# Mutations in a nanobody against a tail fiber assembly protein

The target is a tail fiber assembly protein from Enterobacterales.

Target sequence: KPHFVATFRAKADSEISWRQDAVDAGIATDEETSTLTQWKKYRVLLMRVDTSTAPDIEWPTPPAAQAR

Starting nanobody, numbered sequentially along the chain: QVQLQESGGGLVMTGGSLRLSCAVSGRTSSLLVVAWFRQAPGKEREFVSGMQLVVDASYSADSVKDRFTISRDKTKNTVYLQMNSLKPEDTAVYYCAAIERVESYRMGHPESYDYWGQGTQVTVSS

In silico complex, binder last:
């Protein structure tokens, strides 16, 4: 359903944004860089989800819980 | 492993409300989804409502989406199903179930779920 895709994507955008800033500023840790790659992969997979199969939608799994 | 324990079932009149609880214990950090299924006598288990725990996004079957709400209390490791405007056709054993982290998942499929509770009976009388 559109609302659920938007919710998943908003989370991905949030997790990507600050990690991309850290990379761009040259202060990202190895973990932040690796996690950034995982969130970017996840966001791409979300864009590929076939929602026409509702209610039988196969969802990609987001990266594991993040430390804050 | 993970253990799931349902509570809150019972007998209620048509139009009434119940809140089911699912207490989640054990290695809970590995869980991706917690959901409710139900099974009426002679029928297959059917998806009721589920929650993806990373983003706290919920999804409910069309038959209940206007009447049932799934929620959770992270401090108690407990997931709830608030059931309003109950009908006799809601009579079933309600099961809490959980998906452990995997690459992809289908929330509405019982086969996707690694852990199941023992169930709690909900009976709606006319």

All structures and binding outcomes here are computed predictions, and none comes from an assay.

Variant 1. The mutation is L to Y at position 32, in the binder's CDR1, where leucine rests against target T61. The predicted outcome for engagement of the target is a loss. Tyrosine cannot be placed reliably, so its contacts are unknown, though the ring may be too bulky for this spot. L32 stays.

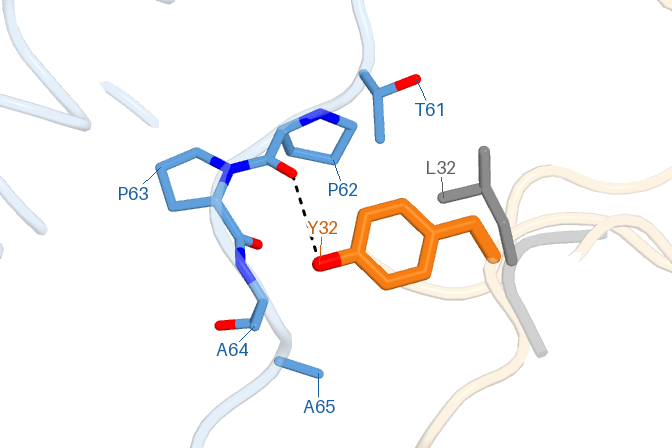
L to Y at binder position 32, with the old side chain gray, the new one orange and target residues T61 to A65 blue. In every panel, a dashed line is a polar contact in that particular model; the text follows the consensus of the predictions, so the two can differ.

Variant 2. In CDR3, the mutation is R to L at position 101. Arginine touches target T61, P63 and A64 and hydrogen-bonds to the backbone of P62. For this variant, the predicted strength of binding shrinks. No dependable pose emerges, but a leucine side chain cannot donate that hydrogen bond, which may account for the loss. R101 stays.

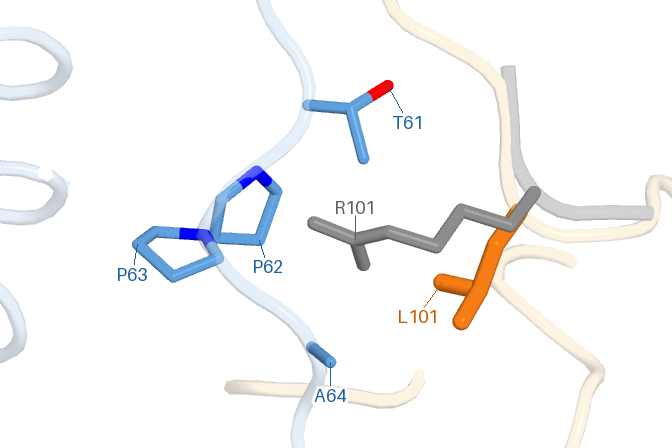
R to L at binder position 101, with target T61, P62, P63 and A64.

Variant 3. The mutation is G to I at position 108, a CDR3 glycine with no lasting target contact. The computed verdict is improved binding. Isoleucine lies against target P55 and D56, and binder Y59 now reaches P55 too. A nonpolar side chain probably helps by covering the proline ring. This becomes the best design so far.

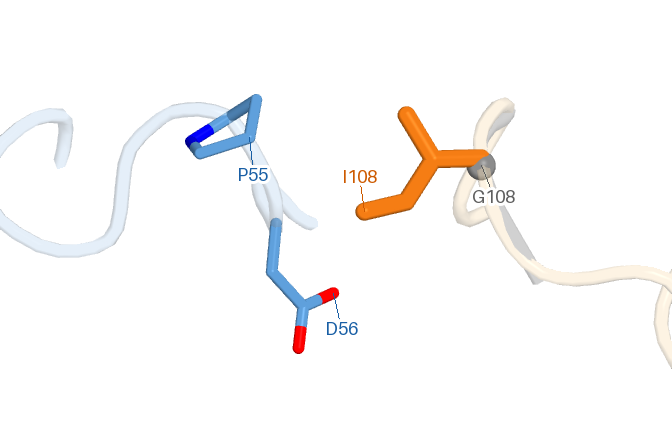
G to I at binder position 108, with target P55 and D56.

Variant 4. Two CDR3 mutations come together: R to N at position 106 and I to R at position 108. Binder R106 forms salt bridges with target D56 and E58, while I108 covers target P55 and D56. For this pair, predicted binding is much lower, and the bound arrangement is uncertain. Losing the charge at 106 or the nonpolar packing at 108 could each be costly. Neither mutation is kept.

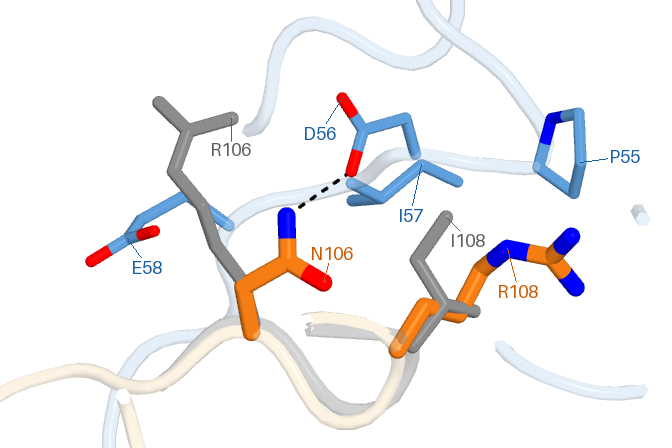
R to N at binder position 106 and I to R at 108, with target P55 to E58.

Variant 5. In CDR2, the mutation is Y to W at position 59, where tyrosine contacts target F4 and P55. The binder bearing it is predicted to perform like the best design so far. Tryptophan keeps the same partners, although binder Q52 loses touch with target F8. One large aromatic seems able to replace the other. Y59 stays.

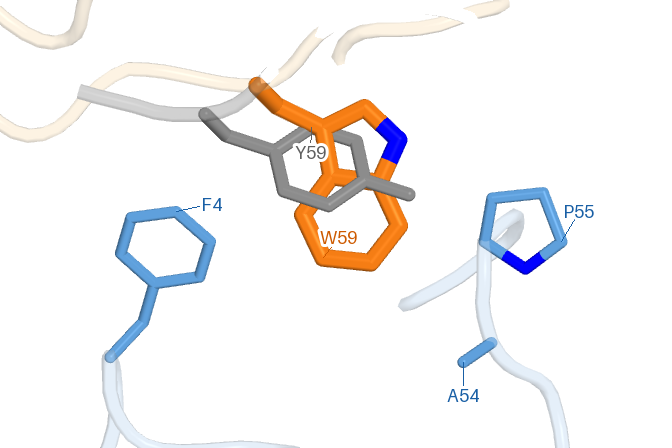
Y to W at binder position 59, with target F4, A54 and P55.

Variant 6. The CDR2 mutations are V to F at position 54 and A to L at position 57. Valine touches target P62, and alanine touches target F4 and F8. The modelled outcome is essentially no change in engagement. Phenylalanine adds target F8, K11, W39 and Y42, while leucine keeps F4 and trades F8 for T7. The wider contact brings no evident benefit, and neither mutation is carried forward.

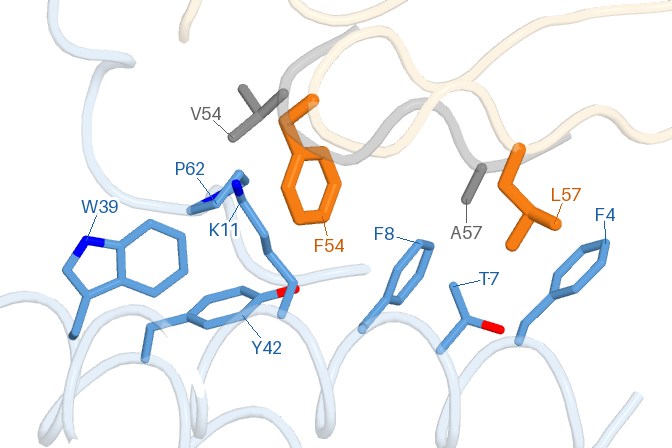
V to F at binder position 54 and A to L at 57, with target F4, T7, F8, K11, W39, Y42 and P62.

Variant 7. This variant combines Q to F at position 52 with A to L at position 57, both in CDR2. Glutamine lies against target F8 and P62, and alanine against target F4 and F8. The expected strength of binding grows. Binder F52 meets target F4, F8 and W59, and binder L57 meets target F4, T7 and F8. Binder L32 also gains target P62, and binder V54 gains target F8 and K11. Nonpolar side chains plausibly suit this aromatic patch, though neither mutation is tested alone. Both enter the best design so far.

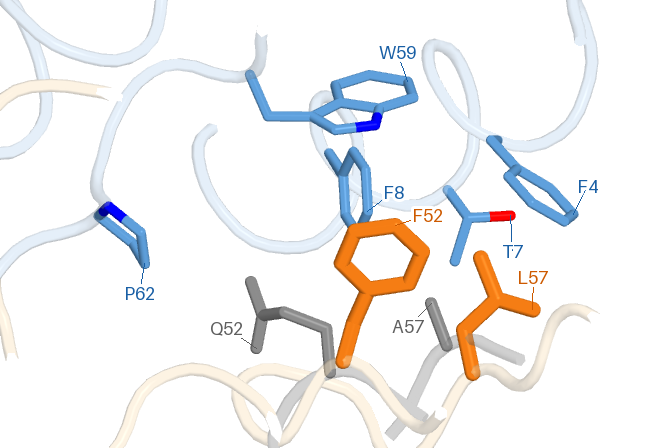
Q to F at binder position 52 and A to L at 57, with target F4, T7, F8, W59 and P62.

Variant 8. The mutation is Y to F at position 59, whose tyrosine now touches target K1 as well as F4 and P55. The predicted verdict is worsened binding. Phenylalanine holds F4 and P55 but loses K1. Only the hydroxyl is removed, so its reach or polarity probably matters; the tryptophan tolerated earlier also offers extra size and a polar group. Y59 stays.

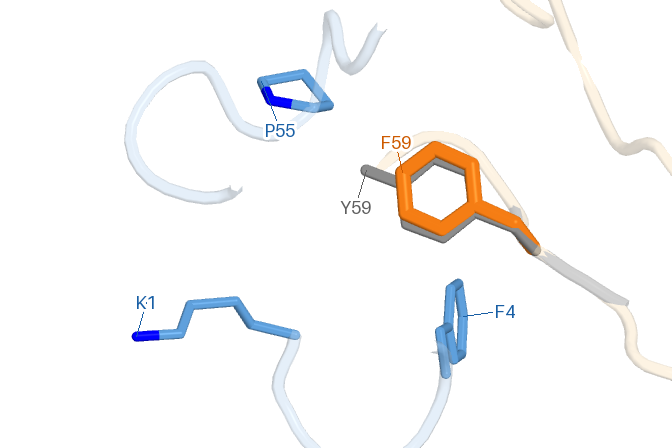
Y to F at binder position 59, with target K1, F4 and P55.

Variant 9. The mutation is V to I at position 54, where valine sits against target F8, K11 and P62. Computed binding to the target is steady. Isoleucine retains these partners and extends to target W39, suggesting that valine already supplies the packing that matters. V54 stays.

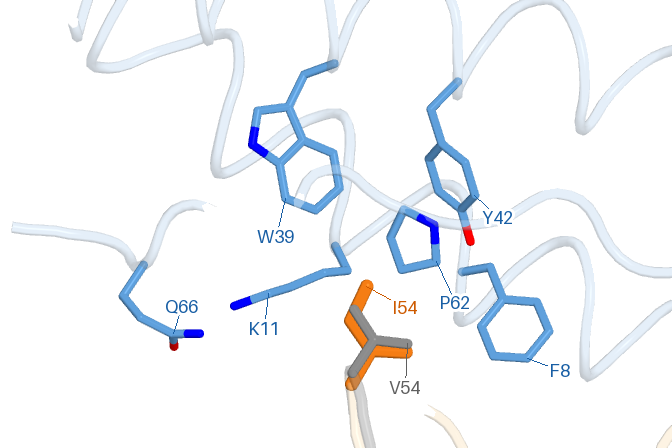
V to I at binder position 54, with target F8, K11, W39 and P62.

Variant 10. In CDR3, the mutation is V to T at position 102, whose backbone hydrogen-bonds to target T61. This binder is expected to match the best design so far. Threonine makes the same bond, and a main-chain contact is presumably indifferent to a swap between similarly shaped side chains. V102 stays.

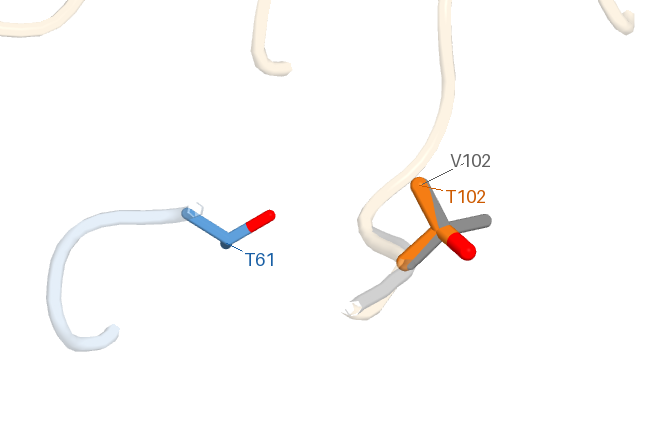
V to T at binder position 102, with target T61.

Variant 11. The mutation is Y to S at position 105. This CDR3 tyrosine leans on target W59, and their backbones share a hydrogen bond. The predicted outcome for engagement is a large loss. Serine preserves the backbone bond but gives up the packing, which points to the ring against W59 as a major contributor. Y105 stays.

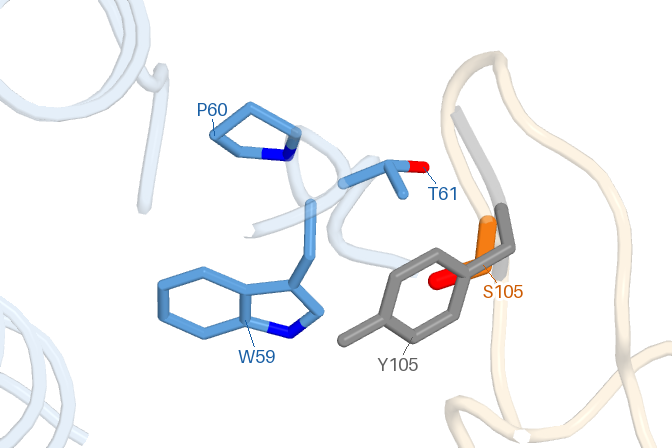
Y to S at binder position 105, with target W59, P60 and T61.

Variant 12. In CDR1, the mutation is T to W at position 28, where threonine has no consistent contact with the target. The modelled strength of binding shrinks. Tryptophan finds no stable partner either, so the contacts do not explain the result. T28 stays.

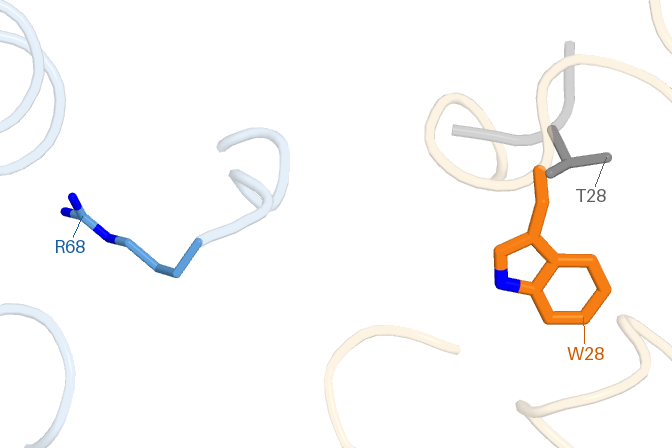
T to W at binder position 28, with target R68.

Variant 13. The mutation is H to R at position 109, in CDR3, where histidine touches and hydrogen-bonds to target D56. The computed verdict on binding is an improvement. Arginine remains against D56 and forms a salt bridge with it. A full positive charge likely complements the carboxylate better than a mostly neutral histidine does. R109 joins the best design so far.

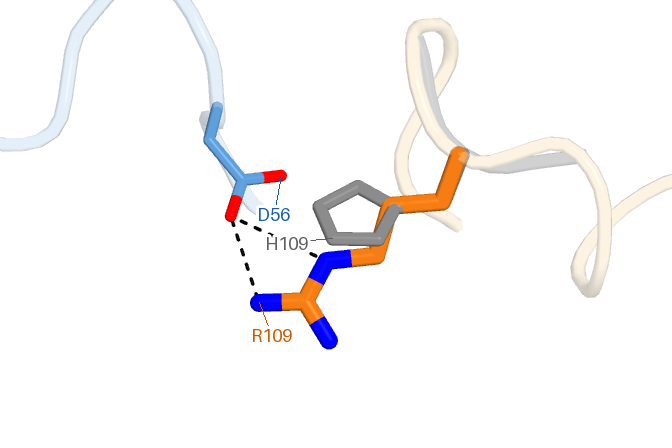
H to R at binder position 109, with target D56.

Variant 14. The mutation is S to T at position 104, a CDR3 serine that contacts and hydrogen-bonds to target E58. Predicted binding holds steady. Threonine keeps those interactions and adds target W59. Binder Y105 gains target P60, while binder R106 loses a hydrogen bond it has been making to the backbone of target D56. These small changes may offset each other. S104 stays.

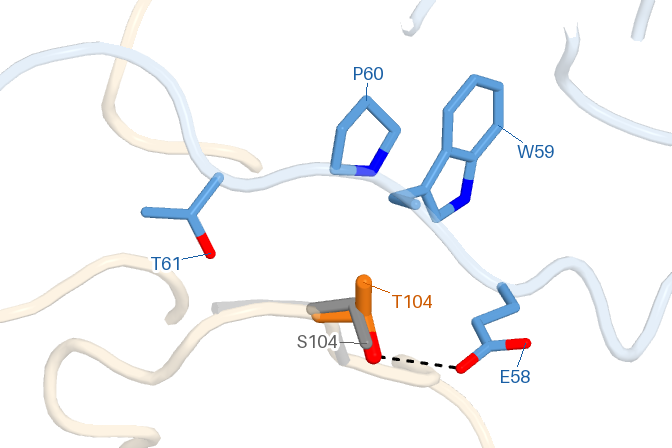
S to T at binder position 104, with target E58, W59, P60 and T61.

Variant 15. The mutations are L to I at position 32 and V to F at position 54. Leucine touches target T61, and valine touches target F8, K11 and P62. The binder bearing both is predicted to do about as well as the best design so far. The new residues keep those partners and phenylalanine adds target Y42, while binder Y59 loses target K1. Largely preserved packing probably explains the tie. Neither mutation is kept.

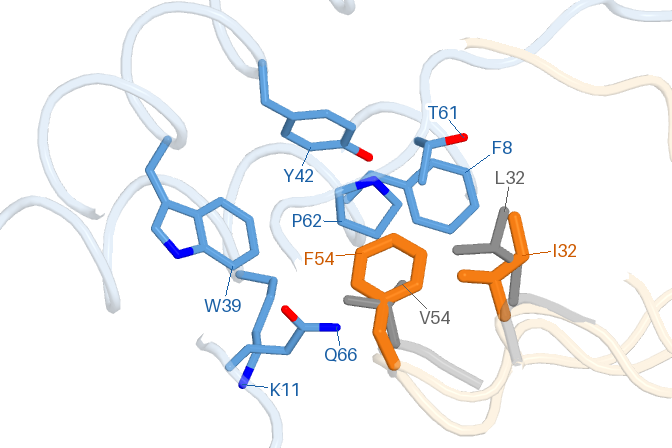
L to I at binder position 32 and V to F at 54, with target F8, K11, Y42, T61 and P62.

Variant 16. The mutation is V to F at position 54 alone, again replacing the valine against target F8, K11 and P62. The computed outcome is no appreciable change in engagement. The ring adds target Y42, while binder F52 loses target F4. This position appears to accept extra bulk without rewarding it. V54 stays.

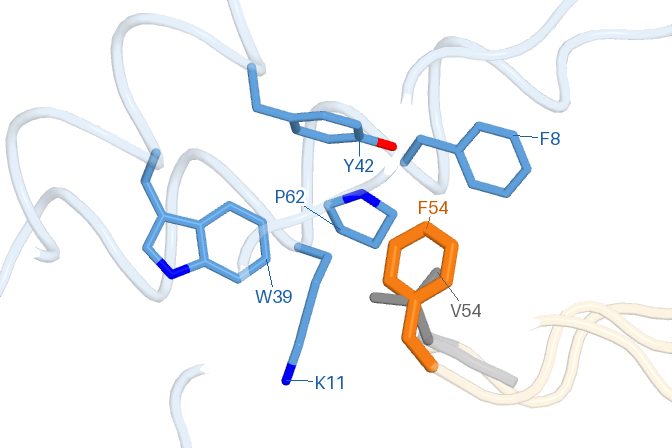
V to F at binder position 54, with target F8, K11, W39, Y42 and P62.

Variant 17. This variant pairs Y to F at position 59 with I to F at position 108. Tyrosine contacts target K1, F4 and P55, and isoleucine contacts target P55 and D56. The predicted strength of binding shrinks sharply. Binder F59 retains only target F4, binder F108 retains only target P55, and binder R106 loses its bond to the target D56 backbone. The drop exceeds that in variant 8, hinting that the ring at 108 adds harm, although it is not tested alone. Both mutations are dropped.

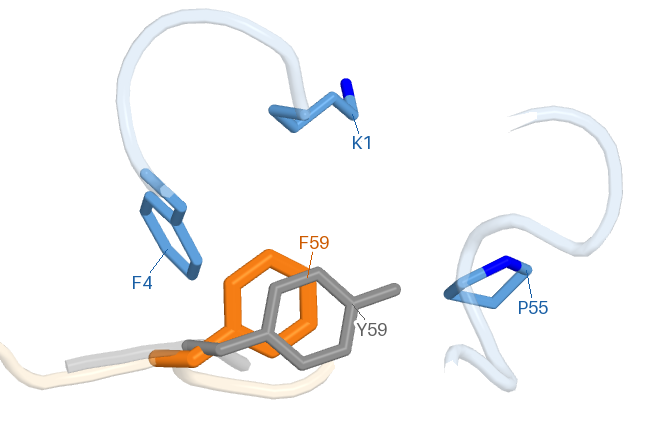
Y to F at binder position 59, with target K1, F4 and P55.

Variant 18. The mutation is R to Y at position 109, where arginine forms a salt bridge with target D56. The modelled verdict is worsened binding. Tyrosine touches and hydrogen-bonds to D56, much as histidine does, and binder R106 loses its bond to that residue's backbone. Together with variant 13, this suggests that charge matters here beyond hydrogen bonding. R109 stays.

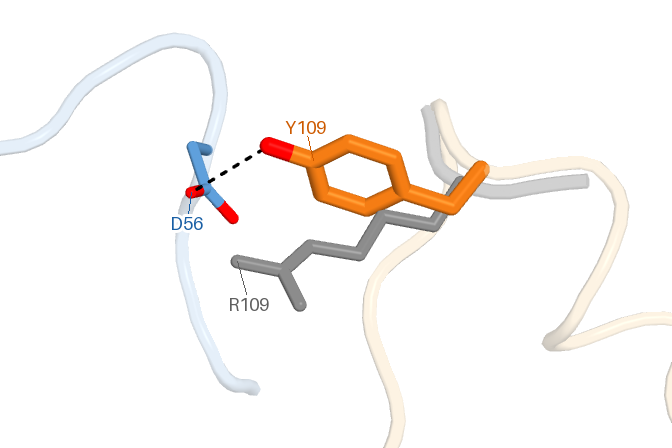
R to Y at binder position 109, with target D56.

Variant 19. The CDR3 mutations are R to I at position 101 and Y to I at position 105. Arginine touches target T61 and A64 and hydrogen-bonds to the backbones of P62 and P63, while tyrosine lies against target W59. For this pair, expected binding is much lower. Binder I101 touches only target A65, and binder I105 keeps just the backbone bond to target W59. The pose also shifts: binder F52 trades target F4 for P62, binder V54 trades target F8 and K11 for A64, and binder V55 gains target W39. Both mutations probably contribute, given the separate losses at these positions earlier. Neither is kept.

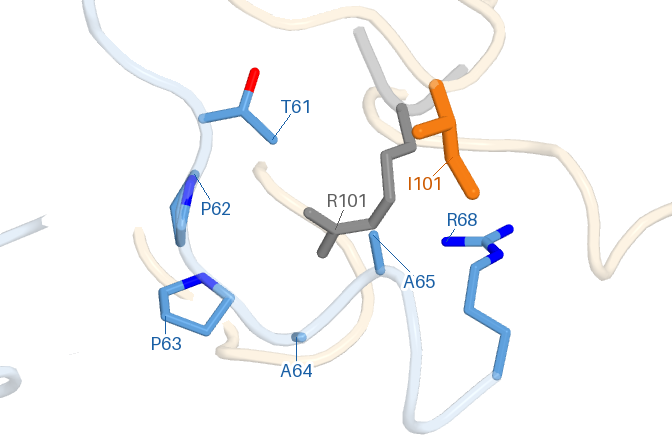
R to I at binder position 101, with target T61 to A65 and R68.

The best design overall is variant 13, which carries Q to F at position 52, A to L at position 57, G to I at position 108 and H to R at position 109. It is predicted to bind far better than the starting nanobody, and its interface is modelled with confidence.

Final sequence: QVQLQESGGGLVMTGGSLRLSCAVSGRTSSLLVVAWFRQAPGKEREFVSGMFLVVDLSYSADSVKDRFTISRDKTKNTVYLQMNSLKPEDTAVYYCAAIERVESYRMIRPESYDYWGQGTQVTVSS

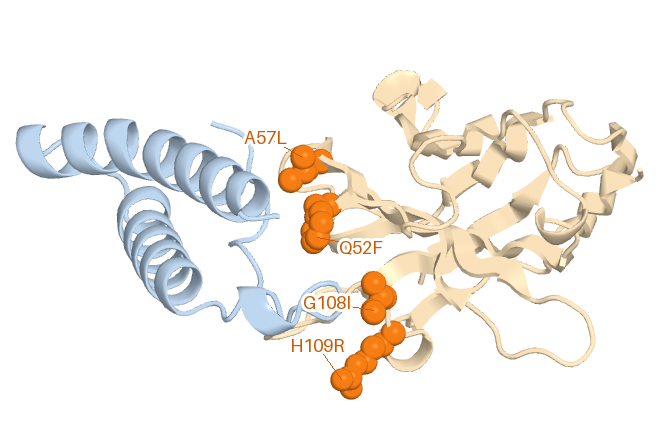
The whole final complex, with the target pale blue, the binder pale orange and the side chains that differ from the start as orange spheres.

For this target, the predictions favor a binder whose CDR2 covers the aromatic patch of target F4, F8 and W59 with nonpolar side chains, as binder F52 and L57 do together. Binder position 59 does best with a large aromatic bearing a polar group, tyrosine or, in the one setting tried, tryptophan. Position 54 accepts valine, isoleucine or phenylalanine about equally.

Along the target loop from P55 to A64, the predictions favor a CDR3 that pairs backbone to backbone with target W59 and T61. Its preferred side chains are arginine at 101 to bond with the target backbone, tyrosine at 105 against target W59, and isoleucine at 108 over target P55. Arginines at 106 and 109 complement the acidic patch of target D56 and E58, though only 109 is tested alone. Binder positions 102 and 104 tolerate threonine.

The predictions disfavor removing the binder's ring at 105 or its hydroxyl at 59, replacing these arginines with neutral residues, and placing tyrosine at 32 or tryptophan at 28. Arginine and phenylalanine at 108 are also suspect, although each appears only alongside another mutation.